The site on this thioredoxin family protein from Rhodospirillales is mostly helical and mixes exposed nonpolar side chains with acidic ones. A binder has to cover the former without burying the latter away from water and polar partners.

Target: MRRLAIILALLPCLAAQAAWADELVMFERSGCSWCERWHREVGQAYPNSSESAQAPLRVVSLDRARPGDLKNLGPIRFTPTFVVIACGQEKGRITGYPGAMHFWGLLDSLLERPAAC

Starting antibody Fv: VH: DVQLQESGPSLVKPSQTLSLTCSVTGDSRSSHSWSWIRKFPGNRLEYMGYVHHSGSTNYNPSLKSRISITRDTSKNQYYLDLNSVTTEDTATYYCANLFRFYWGQGTLVTVSA VL: DIVLTQSPATLSVTPGNSVSLSCRASQSVSNFLHWYQQKSHESPRLLIKAVSTRASGIPSRFSGSGSGTDFTLSINSVETEDFGMYFCQQNGLDSVTFGGGTKLEIK

The predicted pose of the binder on its target:
């Protein structure tokens, strides 16, 4: 009598939560007036925010080749575009700059989302 | 749940500074923007301004010369200062989050000699 | 700044009837248009956010619609608890304004 027993060991993923901060990637381009407005209205305050402690800012220019660690993101068609990355994966994005009040609110909502990892 | 409570004087004399405090409890993620809104007699609502946790602010242009909104993040408290008040500043004052739509109970402030 | 004009200023209605409240913006506010109810001695209560999304716990007799500069709050089969003030509010780009309000009262 044949009995094939396949035991699948499910290991809980316990290791990911402390190893990686979220990252806020801002994609911009030369001559982007909405990017300049963001820098003036939000960017100067961002280093002192609790949001930045969770997701440090990284500015990436679309005028240059995309960094290798960001090649797996989908297309970036508008500037500014903000992408929240957790564990190397896009957690969400904000396309354009909707003014400071909405930007902070949208970012807080993205940062509250659980990481995919 | 998030709760907002306004506190401060109910009576202020003309030419003085109106100072109010918004205390926020139940919000473990204290990274939001907090706004002040007032309701005049006759039920007109006016946005006054906001402050973000980082200290970034936005003010209603009609008040910009008289208003200051600040915060103490260690106490999770947000402050309104309105300088040089007149009887026209008599209103019920609310603190609120206009993105998540939390509102305080409101506090009536009367400006009277 | 963006002006929100609400009409009518007062709306008298018999309970059970349906009403529509108008909010007109002086320029486009995209979808950053919200509706509140405020009863005497209470804080504003969110009814509708982003033009048409009902807030949690709001009865289905409340609905929002509109686009561009013209927005409508509809109340089907008004109940006695619905009487009070109604405000529209916009919070687009560095601007927050409220409409002048519509008072809903018993006919």
């Amino acid at each position: 009598m044949r009995r094939l027993a396949i035991i699948l060991a499910l290991l809980p993923c316990l290791a990911a939560q402390a190893a990686w901060a979220d990252e806020l990637v801002m994609f911009e381009r030369s001559g982007c007036s909405w990017c300049e407005r963001w820098h003036r209205e939000v960017g100067q305050a961002y280093p002192n925010s609790s949001e930045s402690a969770q997701a440090p800012l990284r500015v990436v220019s679309l005028d240059r080749a995309r960094p290798g660690d960001l090649k797996n993101l989908g297309p970036i068609r508008f500037t500014p575009t903000f992408v929240v990355i957790a564990c190397g994966q896009e957690k969400g994005r904000i396309t354009g700059y909707p003014g400071a009040m909405h930007f902070w609110g949208l970012l807080d909502s993205l940062l509250e989302r659980p990481a995919a990892c | 749940d998030v709760q907002l409570q306004e506190s401060g004087p109910s009576l202020v004399k003309p030419s003085q500074t109106l100072s109010l405090t918004c205390s926020v409890t139940g919000d473990s993620r204290s990274s939001h923007s907090w706004s002040w809104i007032r309701k005049f007699p006759g039920n007109r609502l006016e946005y006054m301004g906001y402050v973000h946790h980082s200290g970034s602010t936005n003010y209603n242009p009609s008040l910009k010369s008289r208003i200051s909104i600040t915060r103490d993040t260690s106490k999770n408290q947000y402050y309104l200062d309105l300088n040089s008040v007149t009887t026209e500043d008599t209103a019920t004052y609310y603190c609120a989050n206009l993105f998540r739509f939390y509102w305080g109970q409101g506090t009536l402030v009367t400006v009277s000699a | 700044d963006i002006v929100l004009t609400q009409s009518p200023a007062t709306l008298s209605v018999t309970p059970g009837n349906s009403v529509s409240l108008s909010c007109r913006a002086s320029q486009s506010v995209s979808n950053f248009l919200h509706w509140y109810q405020q009863k005497s001695h209470e804080s504003p209560r969110l009814l509708i956010k982003a033009v048409s999304t009902r807030a949690s716990g709001i009865p289905s007799r409340f609905s929002g619609s509109g686009s561009g500069t013209d927005f409508t709050l509809s109340i089907n089969s008004v109940e006695t608890e619905d009487f009070g003030m109604y405000f529209c509010q916009q919070n687009g780009l560095d601007s927050v304004t409220f409409g002048g309000g519509t008072k809903l009262e018993i006919k």

Binder residues carry H: (heavy chain) or L: (light chain), target residues have no prefix, and numbering is sequential along each chain. All structures and binding changes are computed, and none is confirmed by measurement. Each step modifies the reference, the best design so far.

## Step 1: H:S30Y

H:S30Y, in CDR-H1, gives a large predicted gain and becomes the reference. The serine only grazes Ser50, whereas the tyrosine lies against Leu111 and Glu112, and nearby H:His32 gains packing on Ser50 and Glu51. The ring probably helps by covering helix surface beyond a serine's reach.

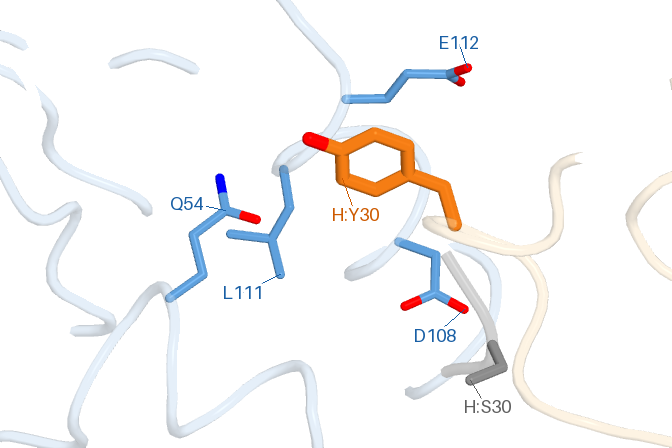
H:S30Y near Gln54, Leu111 and Glu112, with the old binder overlaid on the new pose (old side chain gray, new orange, target residues blue). Throughout, dashed lines are the polar contacts of just the one model drawn; a bond that most other predictions lack is treated as absent in the text.

## Step 2: L:D94E

L:D94E, in CDR-L3, is predicted to impair binding and is dropped. Glutamate keeps the salt bridge to Arg37 and avoids the like charge of Glu41, but loses aspartate's packing on Gly99 and hydrogen bond to the Ala100 backbone. The shorter side chain's fit appears to outweigh that repulsion.

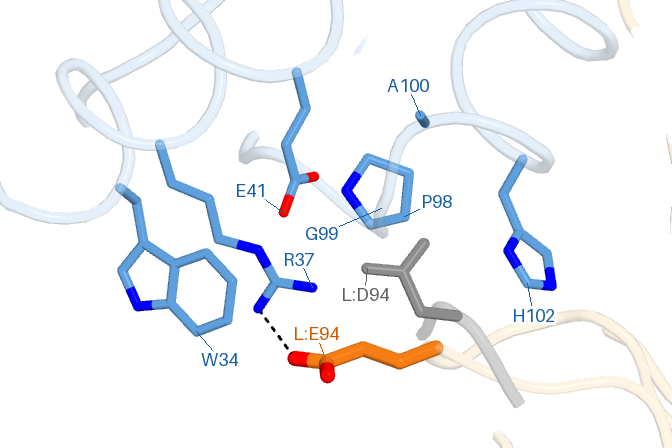
L:D94E with Arg37, Glu41, Gly99 and Ala100.

## Step 3: L:N91D

Predicted affinity rises with L:N91D, which is carried forward. This CDR-L3 residue keeps its backbone hydrogen bond to His102, adds further hydrogen bonding there, and packs against Met101 and His102. A carboxylate is a good acceptor for histidine and may settle the loop, since L:Leu93 also gains a main-chain bond with Pro98.

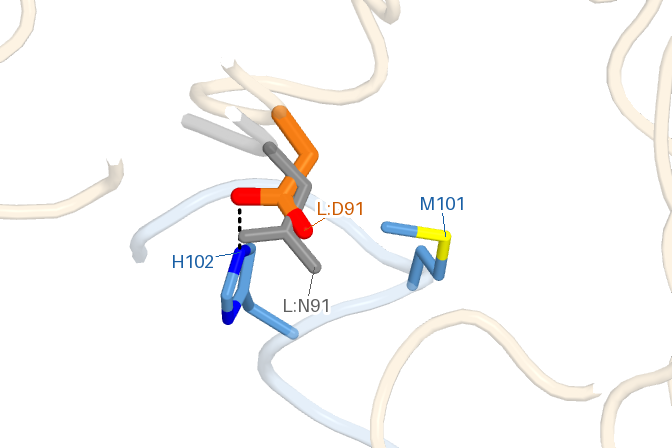
L:N91D with Met101 and His102.

## Step 4: H:Y50W

H:Y50W, in CDR-H2, leaves predicted binding about level, so the reference stands. Tyrosine touches Met101 and hydrogen-bonds to its backbone; tryptophan gives up that bond but spans Ala100, Met101 and Trp104. Losses elsewhere, including the hold of L:Leu93 on Trp34 and the Pro98 backbone, may cancel the wider coverage.

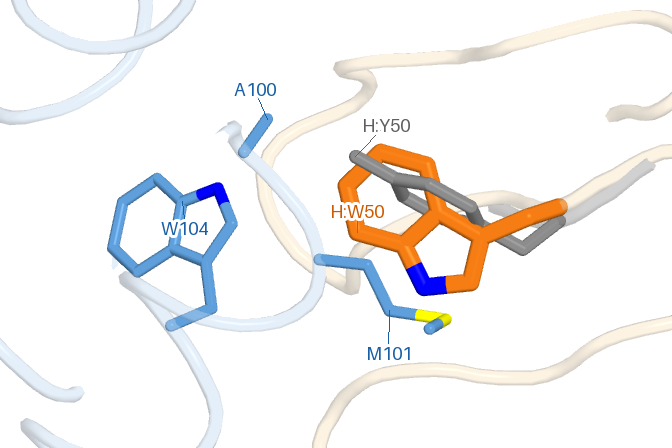
H:Y50W with Ala100, Met101 and Trp104.

## Step 5: H:H32Y and H:H53N

Together, H:H32Y and H:H53N come out ahead in the prediction and are kept. In CDR-H1, tyrosine extends the histidine's contact with Glu51 to Ser50 and Asp108. In CDR-H2, asparagine loses a hydrogen bond to Ser50 and hardly reaches it. H:Tyr30 gains a bond to Gln54. Neither replacement can be credited separately.

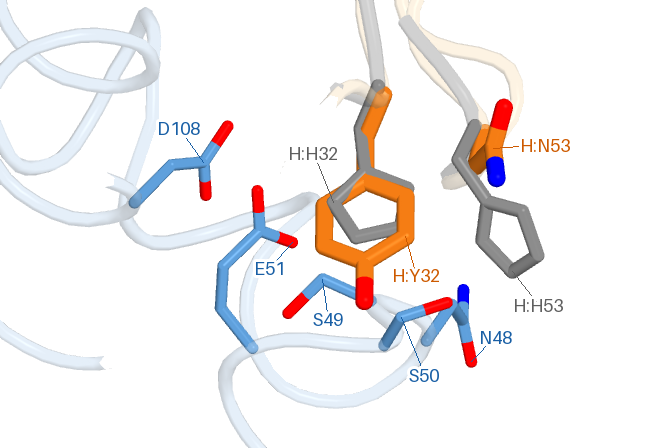
H:H32Y and H:H53N with Ser50, Glu51 and Asp108.

## Step 6: L:L93Q

L:L93Q makes no clear difference to the prediction and is not adopted. Leucine rests on Trp34 and Pro98 and bonds to the Pro98 backbone, while the polar glutamine finds no stable contact. L:Asp91 also loses a hydrogen bond to His102. These losses do not explain the level result.

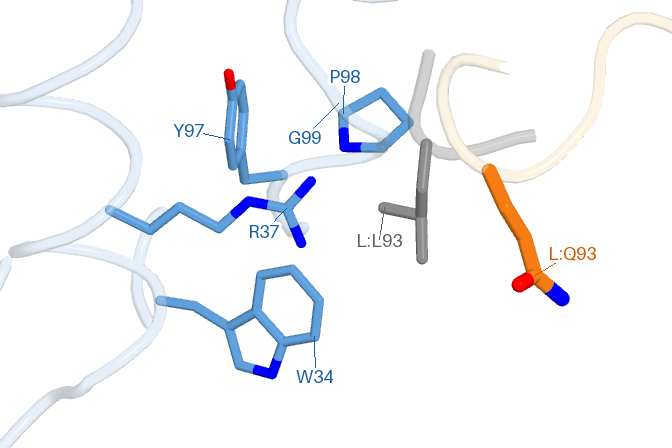
L:L93Q with Trp34 and Pro98.

## Step 7: H:Y30L, H:S54D and L:F32M

The combination of H:Y30L, H:S54D and L:F32M gives a large predicted loss and is rejected. Leucine forfeits the tyrosine's bond to Gln54 and its close packing on Leu111 and Glu112. Aspartate in CDR-H2 loses Ala45, methionine in CDR-L1 loses Pro98, and H:Tyr32 leaves Ser50 and Glu51. Step 1 makes the missing tyrosine a plausible cause, but it is not isolated here.

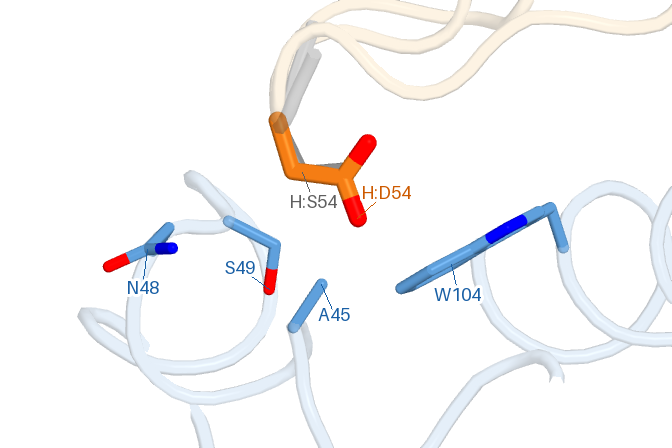
H:S54D with Ala45, Asn48 and Ser49.

## Step 8: H:Y50S and L:F32Y

With H:Y50S and L:F32Y, predicted affinity holds steady, and the reference is unchanged. Serine nearly abandons Met101, and L:Asp91 loses its packing there, but H:Asn58 makes contact and perhaps compensates. L:Tyr32 keeps the phenylalanine's contact with His102, though not with Pro98.

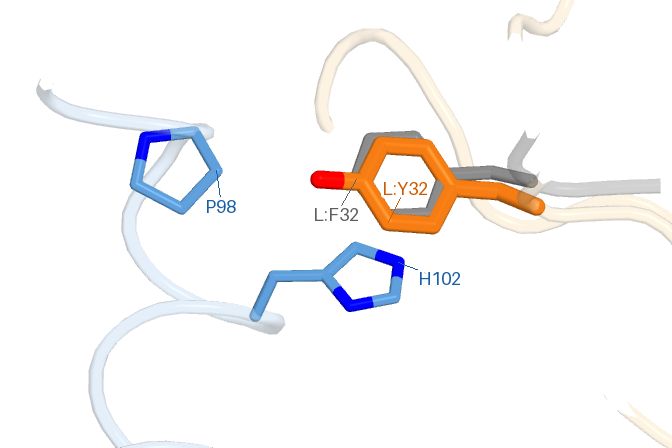
L:F32Y with Pro98 and His102.

## Step 9: H:Y32K

H:Y32K is inferior by the score and is discarded. Lysine hydrogen-bonds to Ser50 and touches Glu51, but loses Asp108 and forms no salt bridge with either acid. The bond from H:Tyr30 to Gln54 also disappears. A ring seems to suit this surface better than a flexible, unpaired cation.

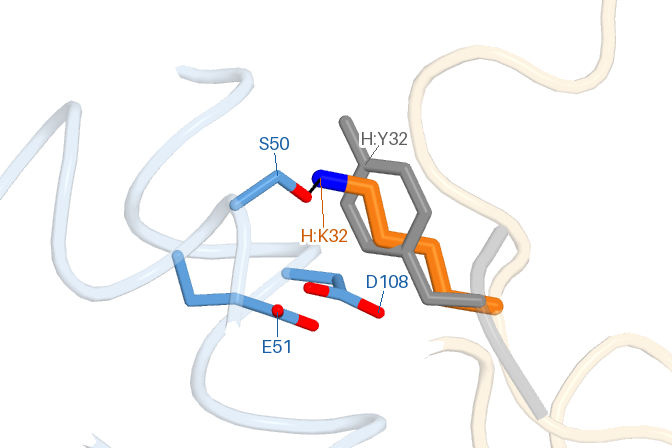
H:Y32K with Ser50, Glu51 and Asp108.

## Step 10: H:Y32H, H:S33T and H:Y50W

H:Y32H, H:S33T and H:Y50W are jointly predicted to improve binding and form the new reference. The restored histidine packs only on Glu51, threonine beside it brushes Met101 and Trp104, and tryptophan covers Ala100 as well as Met101. H:Tyr30 loses its bond to Gln54, but H:Asn53 now hydrogen-bonds to Glu51 and to the side chain and backbone of Ser50. This network may underlie the gain, which cannot be assigned to one replacement.

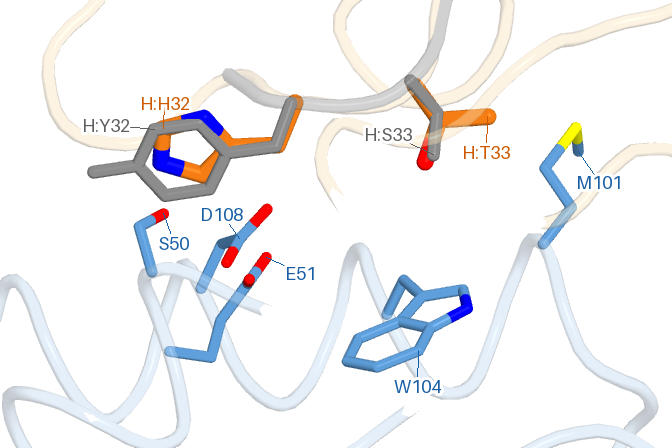
H:Y32H and H:S33T with Ser50, Glu51, Met101 and Trp104.

## Step 11: H:S54L and H:F99M

Predicted affinity falls with H:S54L and H:F99M, so both are dropped. Leucine trades Ala45 and Asn48 for Trp104, and H:Asn53 loses its bonds to Ser50 and Glu51. In CDR-H3, methionine keeps His102 and Gly105 but exchanges Leu106 for Met101. Added bulk may disturb CDR-H2, or a flat ring may fit better over Gly105.

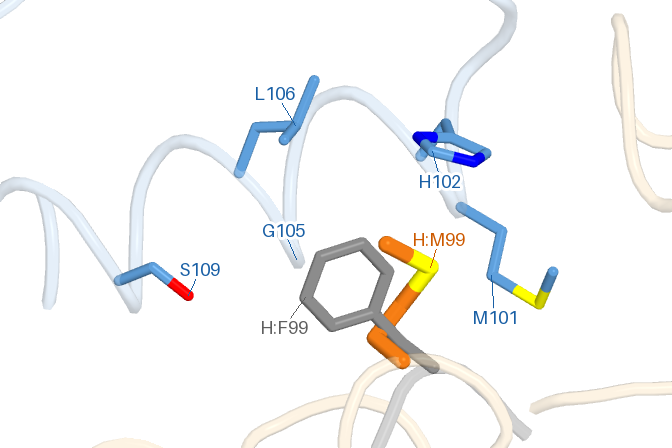
H:F99M with Met101, His102, Gly105 and Leu106.

## Step 12: H:W50Y and H:N53H

H:W50Y with H:N53H comes out behind in the prediction and is not kept. Tyrosine loses Ala100, while histidine bonds to Ser50 but no longer to its backbone or to Glu51. Since tyrosine and tryptophan perform alike in step 4, losing the amide, a compact donor and acceptor, is the likelier cause.

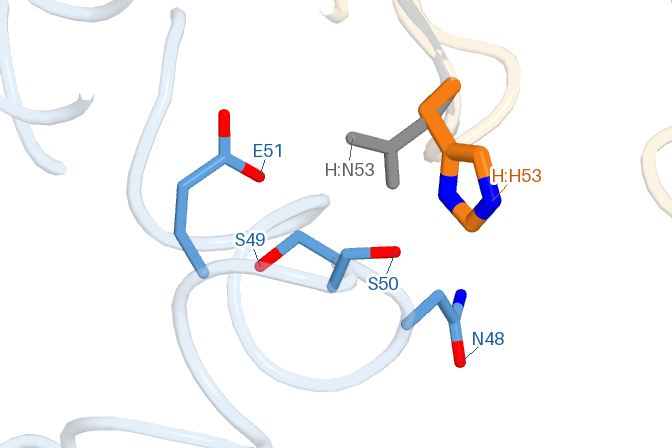
H:N53H with Ser50 and Glu51.

## Step 13: H:H52M and L:F32Y

A predicted loss follows H:H52M and L:F32Y, and the reference stays. Methionine in CDR-H2 adds Ala100 and Met101 to the contact with Trp104, but cannot replace histidine's hydrogen bond to Glu51, although H:His32 forms one. H:Asn53 also loses its bond to the Ser50 backbone. L:Tyr32 meets His102 as phenylalanine does, so suspicion falls mainly on the methionine.

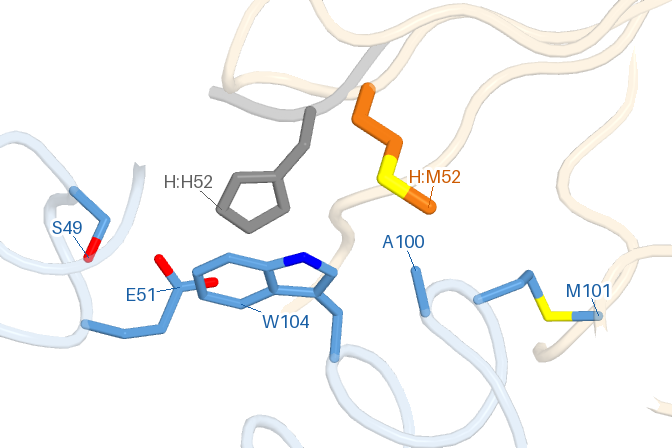
H:H52M with Glu51, Ala100, Met101 and Trp104.

## Step 14: H:R100K

H:R100K, in CDR-H3, is about equal by the score and is not adopted. Arginine forms a salt bridge with Glu112, which the shorter lysine scarcely contacts. The ion pair apparently contributes little, perhaps because water competes for both charges.

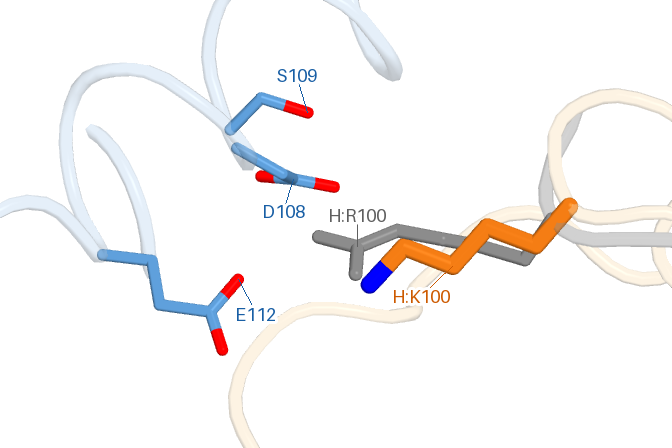
H:R100K with Asp108, Ser109 and Glu112.

## Step 15: L:F32Q

Predicted binding is essentially unchanged by L:F32Q, and phenylalanine remains. Glutamine lies against His102 as the ring does, suggesting that this contact does not require an aromatic residue.

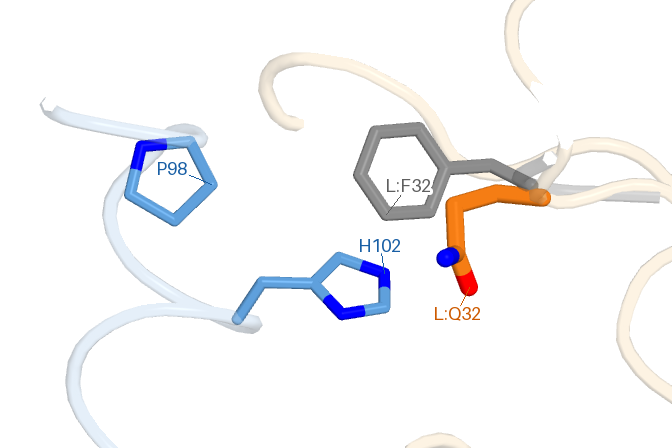
L:F32Q with Pro98 and His102.

## The resulting design

The best design is the reference from step 10, which carries H:S30Y, H:S33T, H:Y50W, H:H53N and L:N91D. It shows a large predicted gain over the start, and its interface is modelled with confidence.

Final sequence: VH: DVQLQESGPSLVKPSQTLSLTCSVTGDSRYSHTWSWIRKFPGNRLEYMGWVHNSGSTNYNPSLKSRISITRDTSKNQYYLDLNSVTTEDTATYYCANLFRFYWGQGTLVTVSA VL: DIVLTQSPATLSVTPGNSVSLSCRASQSVSNFLHWYQQKSHESPRLLIKAVSTRASGIPSRFSGSGSGTDFTLSINSVETEDFGMYFCQQDGLDSVTFGGGTKLEIK

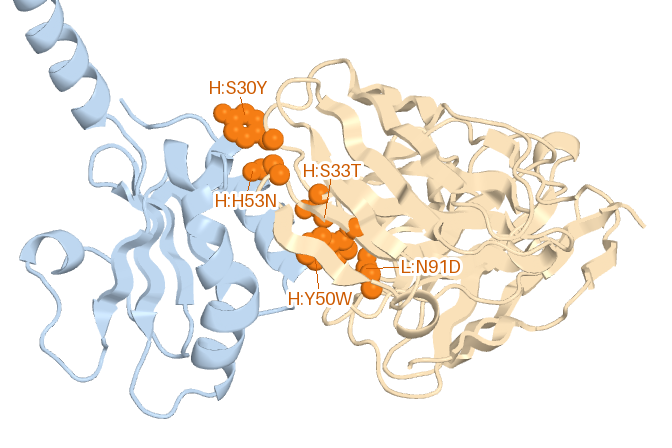
The final complex, with the target pale blue, the binder pale orange and side chains that differ from the start as orange spheres.

The predictions most clearly favor tyrosine at H:30 against Leu111 and Glu112, aspartate at L:91 against His102, and aspartate rather than glutamate at L:94 beside the Ala100 backbone. Around Ser50 and Glu51, they favor a ring at H:32 and, on evidence from combined replacements, hydrogen bonding from H:His52 and H:Asn53. Similar indirect evidence supports a small residue at H:54 and phenylalanine at H:99 over Gly105 and Leu106.

Positions H:50, H:100, L:32 and L:93 appear more tolerant. The predictions argue against lysine at H:32, even beside acidic residues, and against extra length or nonpolar bulk that costs well-placed hydrogen bonds.